The target was an IrrE N-terminal-like domain-containing protein from Corynebacterium, or possibly one domain of it: MMDPDALAEALGVILAEHTGGEKGRYYGGRHISLRRGLGPVNRRCALAHELGHLISGHDPTAAGWIRARQERQADEFAARLLISPIEYALAEQLHGPSLSAIAHELGVTVHLATTWQSLYERQSA

The starting binder was a nanobody (VHH) of 115 residues: QLQLVESGGGLVQAGGSMRLSCAASRNISLLLMGWHRQAPGKQRELVAKIMISYIDYADSVKGRFTISRDNTKNTVYLQMNSLKVEDTAVYYCAAYNLLTGDFYWGQGTQVTVSS

Co-folded model of the target and the binder:
């Protein structure tokens, strides 16, 4: 739905790279890093996730259940940013209920397609 | 919650210009704002969207329409130039909160382009 690189530019993100570990990191303020060598889909999703932390104003030193909540919120932001209801419905018509096929069609990770599905189900309840 | 009120619609000759406004009842600085339109017998379609400095347009309006906003007035604008009869529609303002998933629509404003 929206290009996370364009949003990062608009937000004045200072973007760096790191080696190994998680796909993305949020350091507070406007500082994000992405793991070197990510493929395009992984990079897009990782950047969208870290933008979720930035826009939500998350404390990067949080731990425990607070960190877990922050991670869910960042995933939900990334899913909303990258997936529209119309695009998801069209992908589902083409591929049936296969999340892996839907994710491939949408150019997102299976994790974010699953996150989107969970948001839709809660919205419908 | 958030209320959106469109204004500025009306009748205009083809080739003319018109500016729509969408006044929001609350701060819109971190919302994905957009204009959609629905012509008689057709599905509602996205015209333009804006979030911060990110802007995107439907192909059918590129180069003719400009979306902008003034966060101090909680207002989004759609400047429509070189209007065509096929631009005739009800134009709706929309807001999407990517943090909460909340989506809001205005009641719409009629734009009629006569030949």
């Amino acid at each position: 739905m929206m290009d996370p690189d364009a949003l990062a530019e608009a937000l004045g993100v200072i973007l760096a790279e790191h080696t190994g570990g998680e796909k993305g990191r949020y350091y507070g303020g406007r500082h994000i890093s992405l793991r070197r060598g990510l493929g395009p889909v992984n990079r897009r999703c990782a950047l969208a996730h870290e933008l979720g932390h930035l826009i939500s104003g998350h404390d990067p030193t949080a731990a425990g259940w607070i960190r877990a909540r922050q991670e869910r919120q960042a995933d939900e932001f990334a899913a909303r940013l990258l997936i529209s209801p119309i695009e998801y419905a069209l992908a589902e018509q083409l591929h049936g209920p296969s999340l892996s096929a839907i994710a491939h069609e949408l150019g997102v990770t299976v994790h974010l397609a699953t996150t989107w599905q969970s948001l839709y189900e809660r919205q419908s309840a | 919650q958030l209320q959106l009120v469109e204004s500025g619609g009306g009748l205009v000759q083809a080739g003319g210009s018109m500016r729509l406004s969408c006044a929001a009842s609350r701060n819109i600085s971190l919302l994905l704002m957009g204009w959609h339109r629905q012509a008689p017998g057709k599905q509602r379609e996205l015209v333009a969207k804006i979030m911060i400095s990110y802007i995107d347009y439907a192909d059918s309006v590129k180069g003719r329409f400009t979306i902008s906003r003034d966060n101090t007035k909680n207002t989004v604008y759609l400047q429509m130039n070189s209007l065509k009869v096929e631009d005739t529609a009800v134009y709706y303002c929309a807001a999407y909160n990517l943090l909460t998933g909340d989506f809001y629509w205005g009641q719409g404003t009629q734009v009629t382009v006569s030949s």

The site was mostly helical. It offered a hydrophobic surface made of target A6, L7, A10, L11, I55, F77 and L81, along with the loop residue M2 and the positively charged R80. Residues are numbered sequentially along each chain, not by an antibody scheme. Binding was never measured, and every structure and outcome described here came from a structure prediction model.

In the starting complex, the binder's CDR1 loop set L32 against target M2. From CDR2, M51 lay on target M2 and L7, I52 on target A10 and L11, and Y54 on target M2 and A6. CDR3 gathered around target R80, touching it with Y96 and hydrogen bonding to it through the backbone of L98, L99 and T100. Each mutant was compared with the baseline, the best design up to that point, beginning with this one.

The replacement L32→F in CDR1 ranked far worse than the baseline. Leucine had rested on target M2, whereas with phenylalanine the binder could not be placed with confidence. Both side chains are hydrophobic, so the trouble may have been the size and rigidity of the ring.

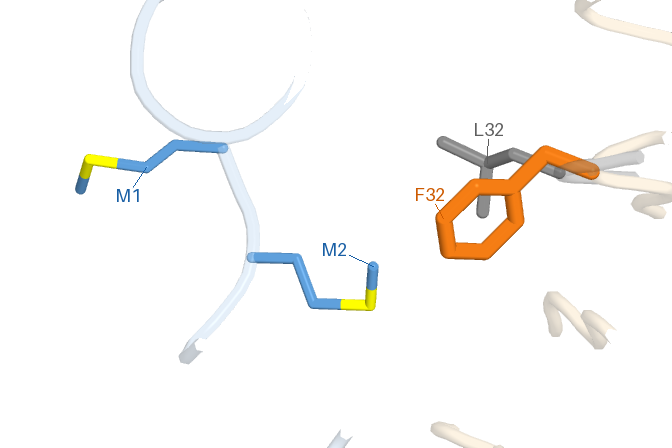
Binder L32→F beside target M1 and M2, with the old side chain gray, the new one orange and target residues blue. Here and below, any dashes link polar atoms that lie close in one sampled model; some don't hold up in repeat predictions, and the text doesn't count them.

A CDR3 mutant combining Y96→T and G101→I was a much poorer predicted binder. Y96 had leaned on target R80 and G101 had grazed it, but the mutant gave no reliable complex. Both new residues branch close to the backbone, which can restrict a loop's shape, although their effects could not be separated.

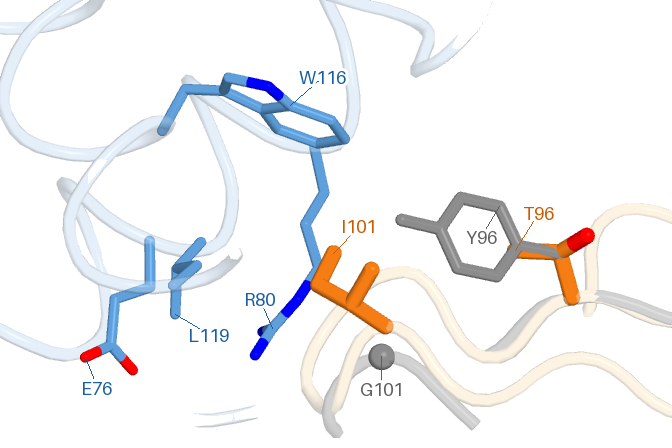
Binder G101→I and Y96→T laid onto the earlier design's pose, with target E76, R80, W116 and L119.

Pairing Y96→Q with T100→W was strongly disfavored by the calculation. Both original CDR3 residues had met target R80, the tyrosine by packing and the threonine through its backbone. No trustworthy pose remained. A backbone hydrogen bond can in principle survive a new side chain, but a bulky tryptophan might disturb the loop that presents it.

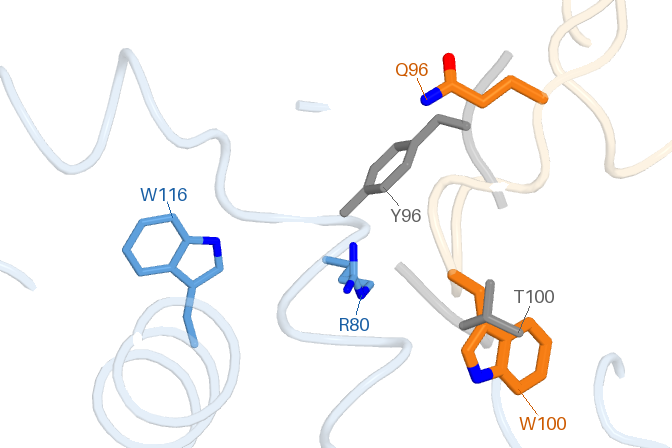
Binder T100→W and Y96→Q with target R80 and W116.

On its own, L98→Q was expected to reduce affinity sharply. This CDR3 leucine had nestled against target F77, R80 and L81 while its backbone bonded to R80. With glutamine, the model found no convincing arrangement. A polar amide is costly to remove from water, and it probably made a poor partner for this largely nonpolar patch.

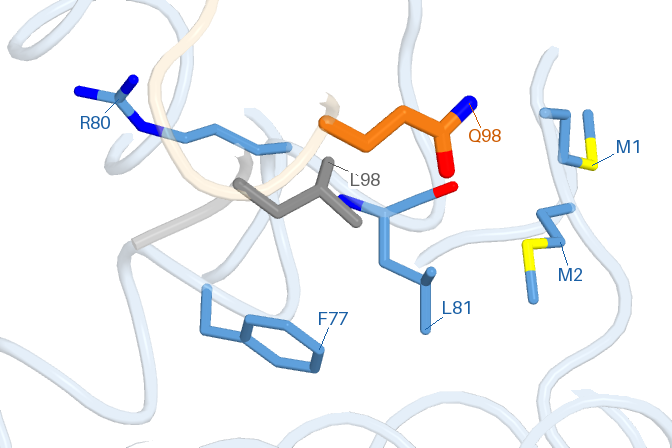
Binder L98→Q with target M1, M2, F77, R80 and L81.

The CDR2 replacements I52→F and Y54→Q together came out behind in the prediction. F52 kept isoleucine's contact with target L11 but lost A10. Q54 stayed on target M2 and A6, reached L7 and formed a hydrogen bond to the L7 backbone. Those additions were not enough to favor the pair, so a new hydrogen bond should not be taken as a gain in itself.

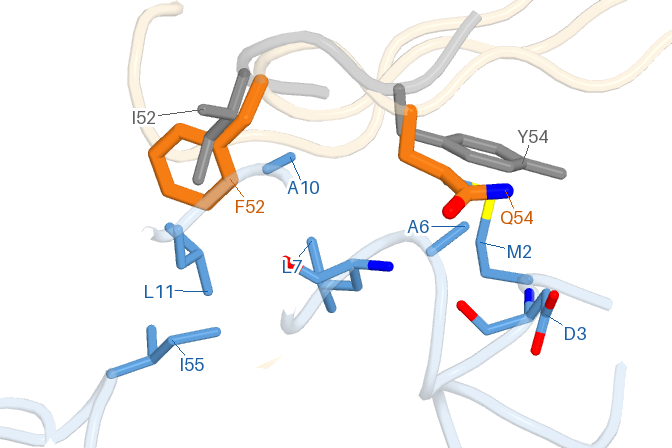
Binder Y54→Q and I52→F with target M2, D3, A6, L7, A10, L11 and I55.

With Y54→W alone, the design ranked worse. Tyrosine had spanned target M2 and A6, while tryptophan held only M2. The larger ring thus reached less of the site, perhaps because it could not lie against the helix in the same way.

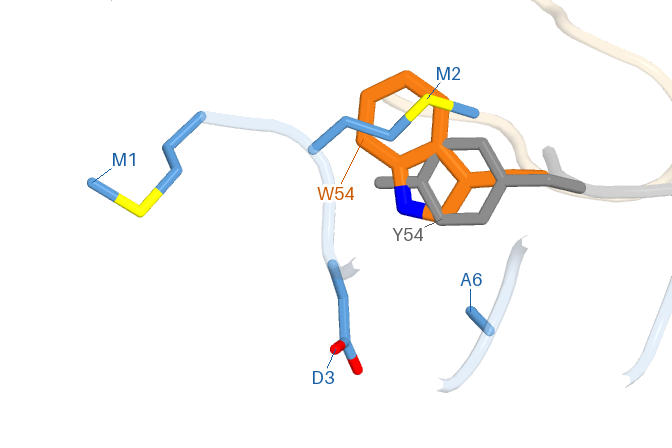
Binder Y54→W with target M1, M2, D3 and A6.

The mutant carrying M51→F in CDR2 and L99→A in CDR3 was a better predicted binder and became the baseline. F51 kept methionine's contacts with target M2 and L7 and added F77, plausibly bridging two parts of the hydrophobic surface. A99 gave up leucine's packing on target I55 and F77 but retained the backbone bond to R80. Elsewhere, binder L32 eased away from target M2, and binder L98 from target L81. Since the replacements arrived together, the credit belonged to the pair.

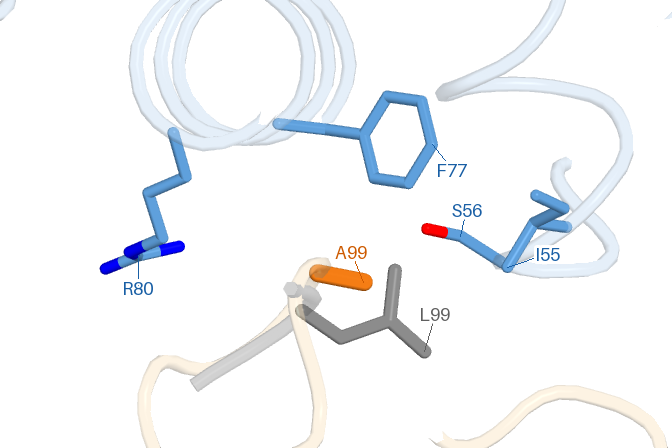
Binder L99→A with target I55, S56, F77 and R80.

Against this baseline, L32→I with G101→E fell far behind in the prediction. Binder L32 had only brushed target M2, as had binder G101 target R80, yet the mutant could not be docked confidently. Glutamate near arginine might suggest a salt bridge, but nothing here supported one. Either original residue may have mattered more for loop shape than for direct contact.

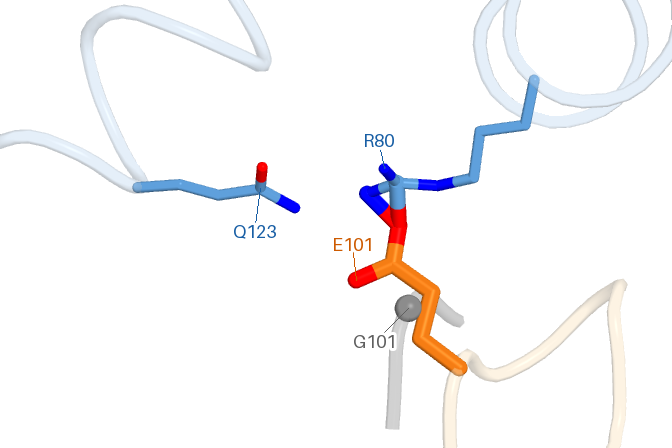
Binder G101→E with target R80 and Q123.

The calculation heavily disfavored S53→G combined with L98→I. In CDR2, serine's light touch on target A6, L7 and A10 gave way to a glycine with no persistent contact. In CDR3, isoleucine reproduced leucine's packing on target F77 and R80 and its backbone bond. Such small changes in contact did not readily explain so large a drop.

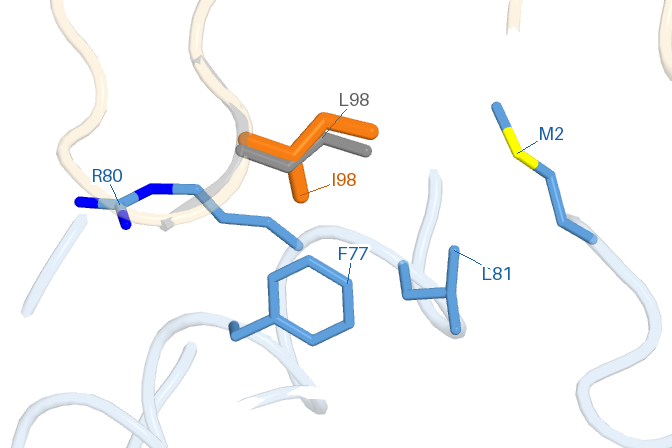
Binder L98→I with target M2, F77, R80 and L81.

Introducing L30→M and Y54→K gave a poorer predicted binder. In CDR1, L30 had rested on target I55, and the longer methionine reached L11 as well. K54 lay on target M2, as tyrosine had in this baseline. A flexible, charged lysine may cover methionine less well than a flat ring does, but either replacement could have been responsible.

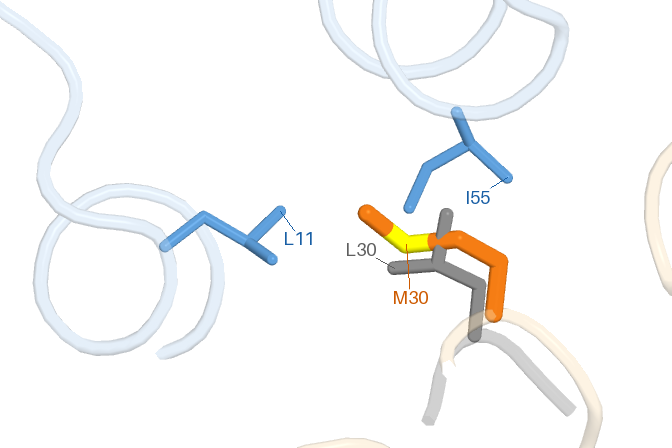
Binder L30→M with target L11 and I55.

The single replacement Y96→R in CDR3 was expected to enhance affinity, and it joined F51 and A99 in the baseline. By this stage tyrosine had only skimmed target R80. Arginine put a positive charge close to that same residue, which would ordinarily be repulsive, and binder I52 lost its packing on target A10. The contacts did not explain the gain.

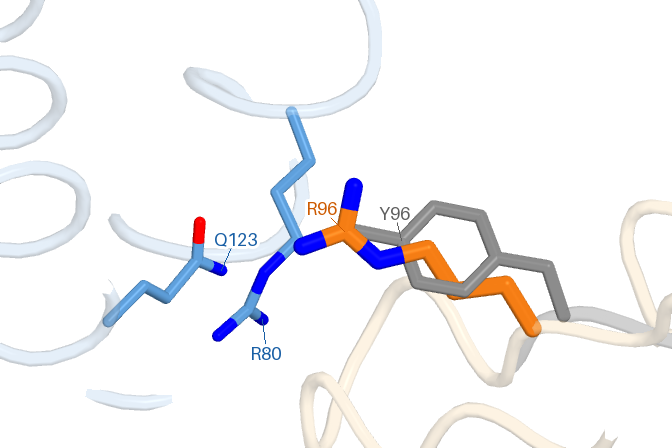
Binder Y96→R with target R80 and Q123.

The reversal A99→L ranked far worse. In this baseline alanine touched target F77 and made the backbone bond to R80. Leucine kept both and added target I55, so extra packing accompanied a poorer result. Because binder F51 now also lay on target I55 and F77, one inference is that leucine crowded the space the ring used. Alanine was clearly preferred, at least alongside F51 and R96.

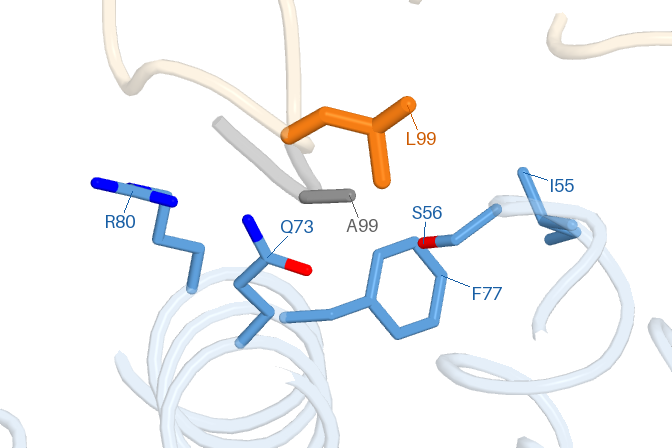
Binder A99→L with target I55, S56, Q73, F77 and R80.

A mutant with F51→L and G101→W was expected to reduce affinity greatly. F51 had been surrounded by target M2, L7, I55, F77 and L81, whereas leucine scarcely reached L7 and A10. The binder shifted, with W101 settling on target F77, R80 and L81. Binder L98 traded target F77 for I55, binder I52 left target L7, and binder Y54 gained target A6. Tryptophan seemed to take over part of the phenylalanine's surface without doing its job of tying the site together.

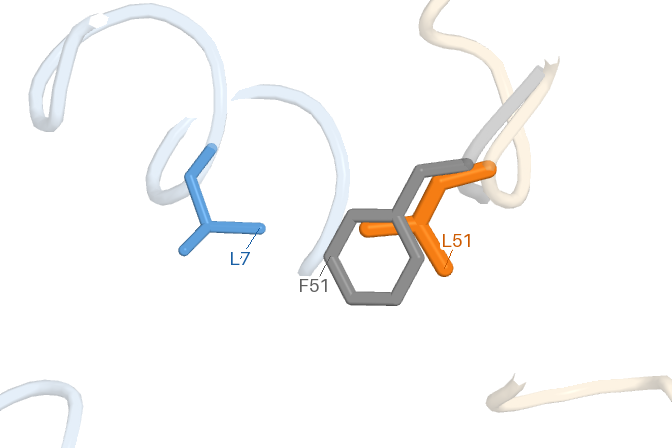
Binder F51→L with target L7, the old binder laid onto the new pose.

Together, S53→G and A99→L came out far behind in the prediction. G53 retained only a faint contact with target A10, and L99 again lay on target I55 and F77 with its backbone bond intact. Binder R96 now packed against target R80, while binder F51 lost target L81. That loss was compatible with crowding by leucine, though the glycine could also have contributed.

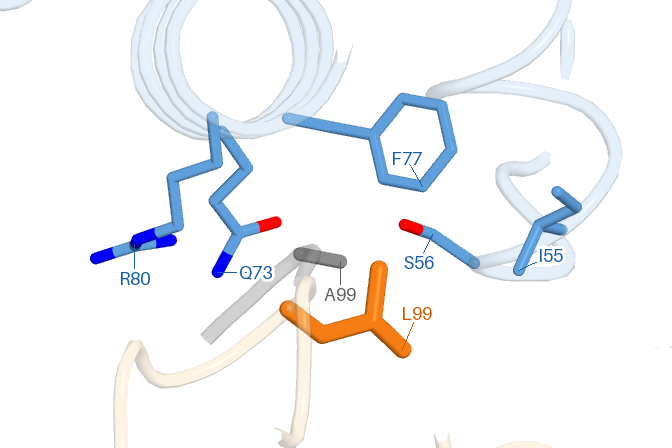
Binder A99→L among target I55, S56, Q73, F77 and R80.

By itself, S53→G also made a much poorer predicted binder. Serine's glancing contacts with target A6, L7 and A10 shrank to A10 alone, and over in CDR3, A99 came off target F77. Glycine gives a backbone more freedom, so it may have loosened CDR2 and altered how the binder sat. This could also account for some of the loss in both double mutants that contained it.

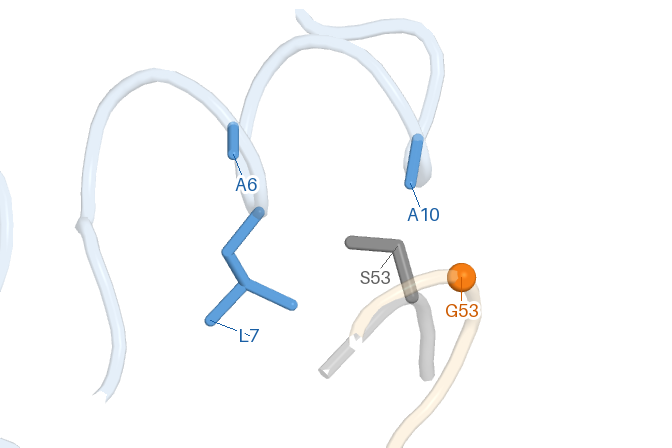
Binder S53→G with target A6, L7 and A10.

The CDR3 pair R96→E and L98→W was strongly disfavored by the calculation. R96 had sat near target R80, and L98 had lain on target F77 while bonding to R80 through its backbone. The mutant had no dependable pose, even though glutamate offered a complementary charge. Tryptophan may have been too large for position 98, but the charge reversal was never examined alone.

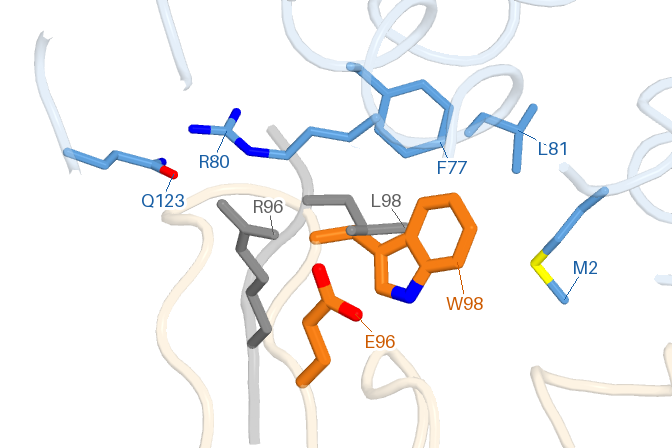
Binder L98→W and R96→E with target M2, F77, R80, L81 and Q123.

With L32→Y in CDR1, the design ranked far worse. Leucine was back against target M2 in this baseline, and tyrosine left the binder's placement uncertain. Phenylalanine had done the same, as had isoleucine in a double mutant, suggesting that the position depended on leucine's particular shape more than on hydrophobicity alone.

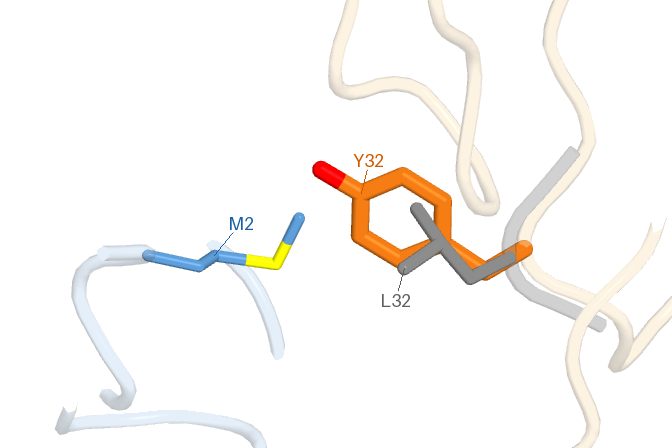
Binder L32→Y with target M2.

The best design overall carried M51→F, Y96→R and L99→A. It ranked far better than the starting nanobody, and its interface was predicted with moderate confidence.

Its sequence was: QLQLVESGGGLVQAGGSMRLSCAASRNISLLLMGWHRQAPGKQRELVAKIFISYIDYADSVKGRFTISRDNTKNTVYLQMNSLKVEDTAVYYCAARNLATGDFYWGQGTQVTVSS

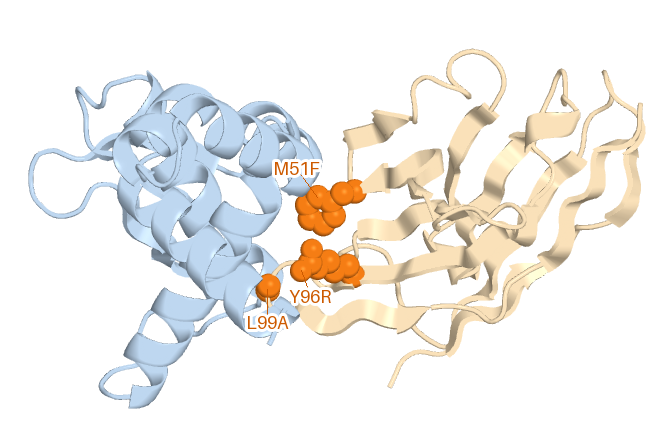
The whole final complex, with the target pale blue, the binder pale orange and the side chains that differ from the start as orange spheres.

Against this target, the predictions favored a binder that covered the hydrophobic surface with closely fitted side chains and held target R80 through the CDR3 backbone. At the center was phenylalanine at binder position 51, touching target M2, L7, I55, F77 and L81. Leucine at 98 and a small alanine at 99 lay on target F77 and supplied the backbone hydrogen bonds. Around them, binder L30 met target I55, binder I52 met target L7 and L11, and binder L32 and Y54 covered target M2. Serine was preferred to glycine at 53, and arginine to tyrosine at 96, although their contacts gave little reason to expect it.

The predictions argued against aromatic rings at binder position 32, glycine at 53, tryptophan at 54, a polar glutamine at 98, and leucine at 99 once F51 and R96 were present. Every mutant that replaced G101 was also disfavored, though always with a second replacement, so keeping glycine there was the cautious reading. Added bulk or added contact was no guarantee of a better predicted binder, and the favored arrangement paired a well-placed ring in CDR2 with a small side chain sharing its patch from CDR3.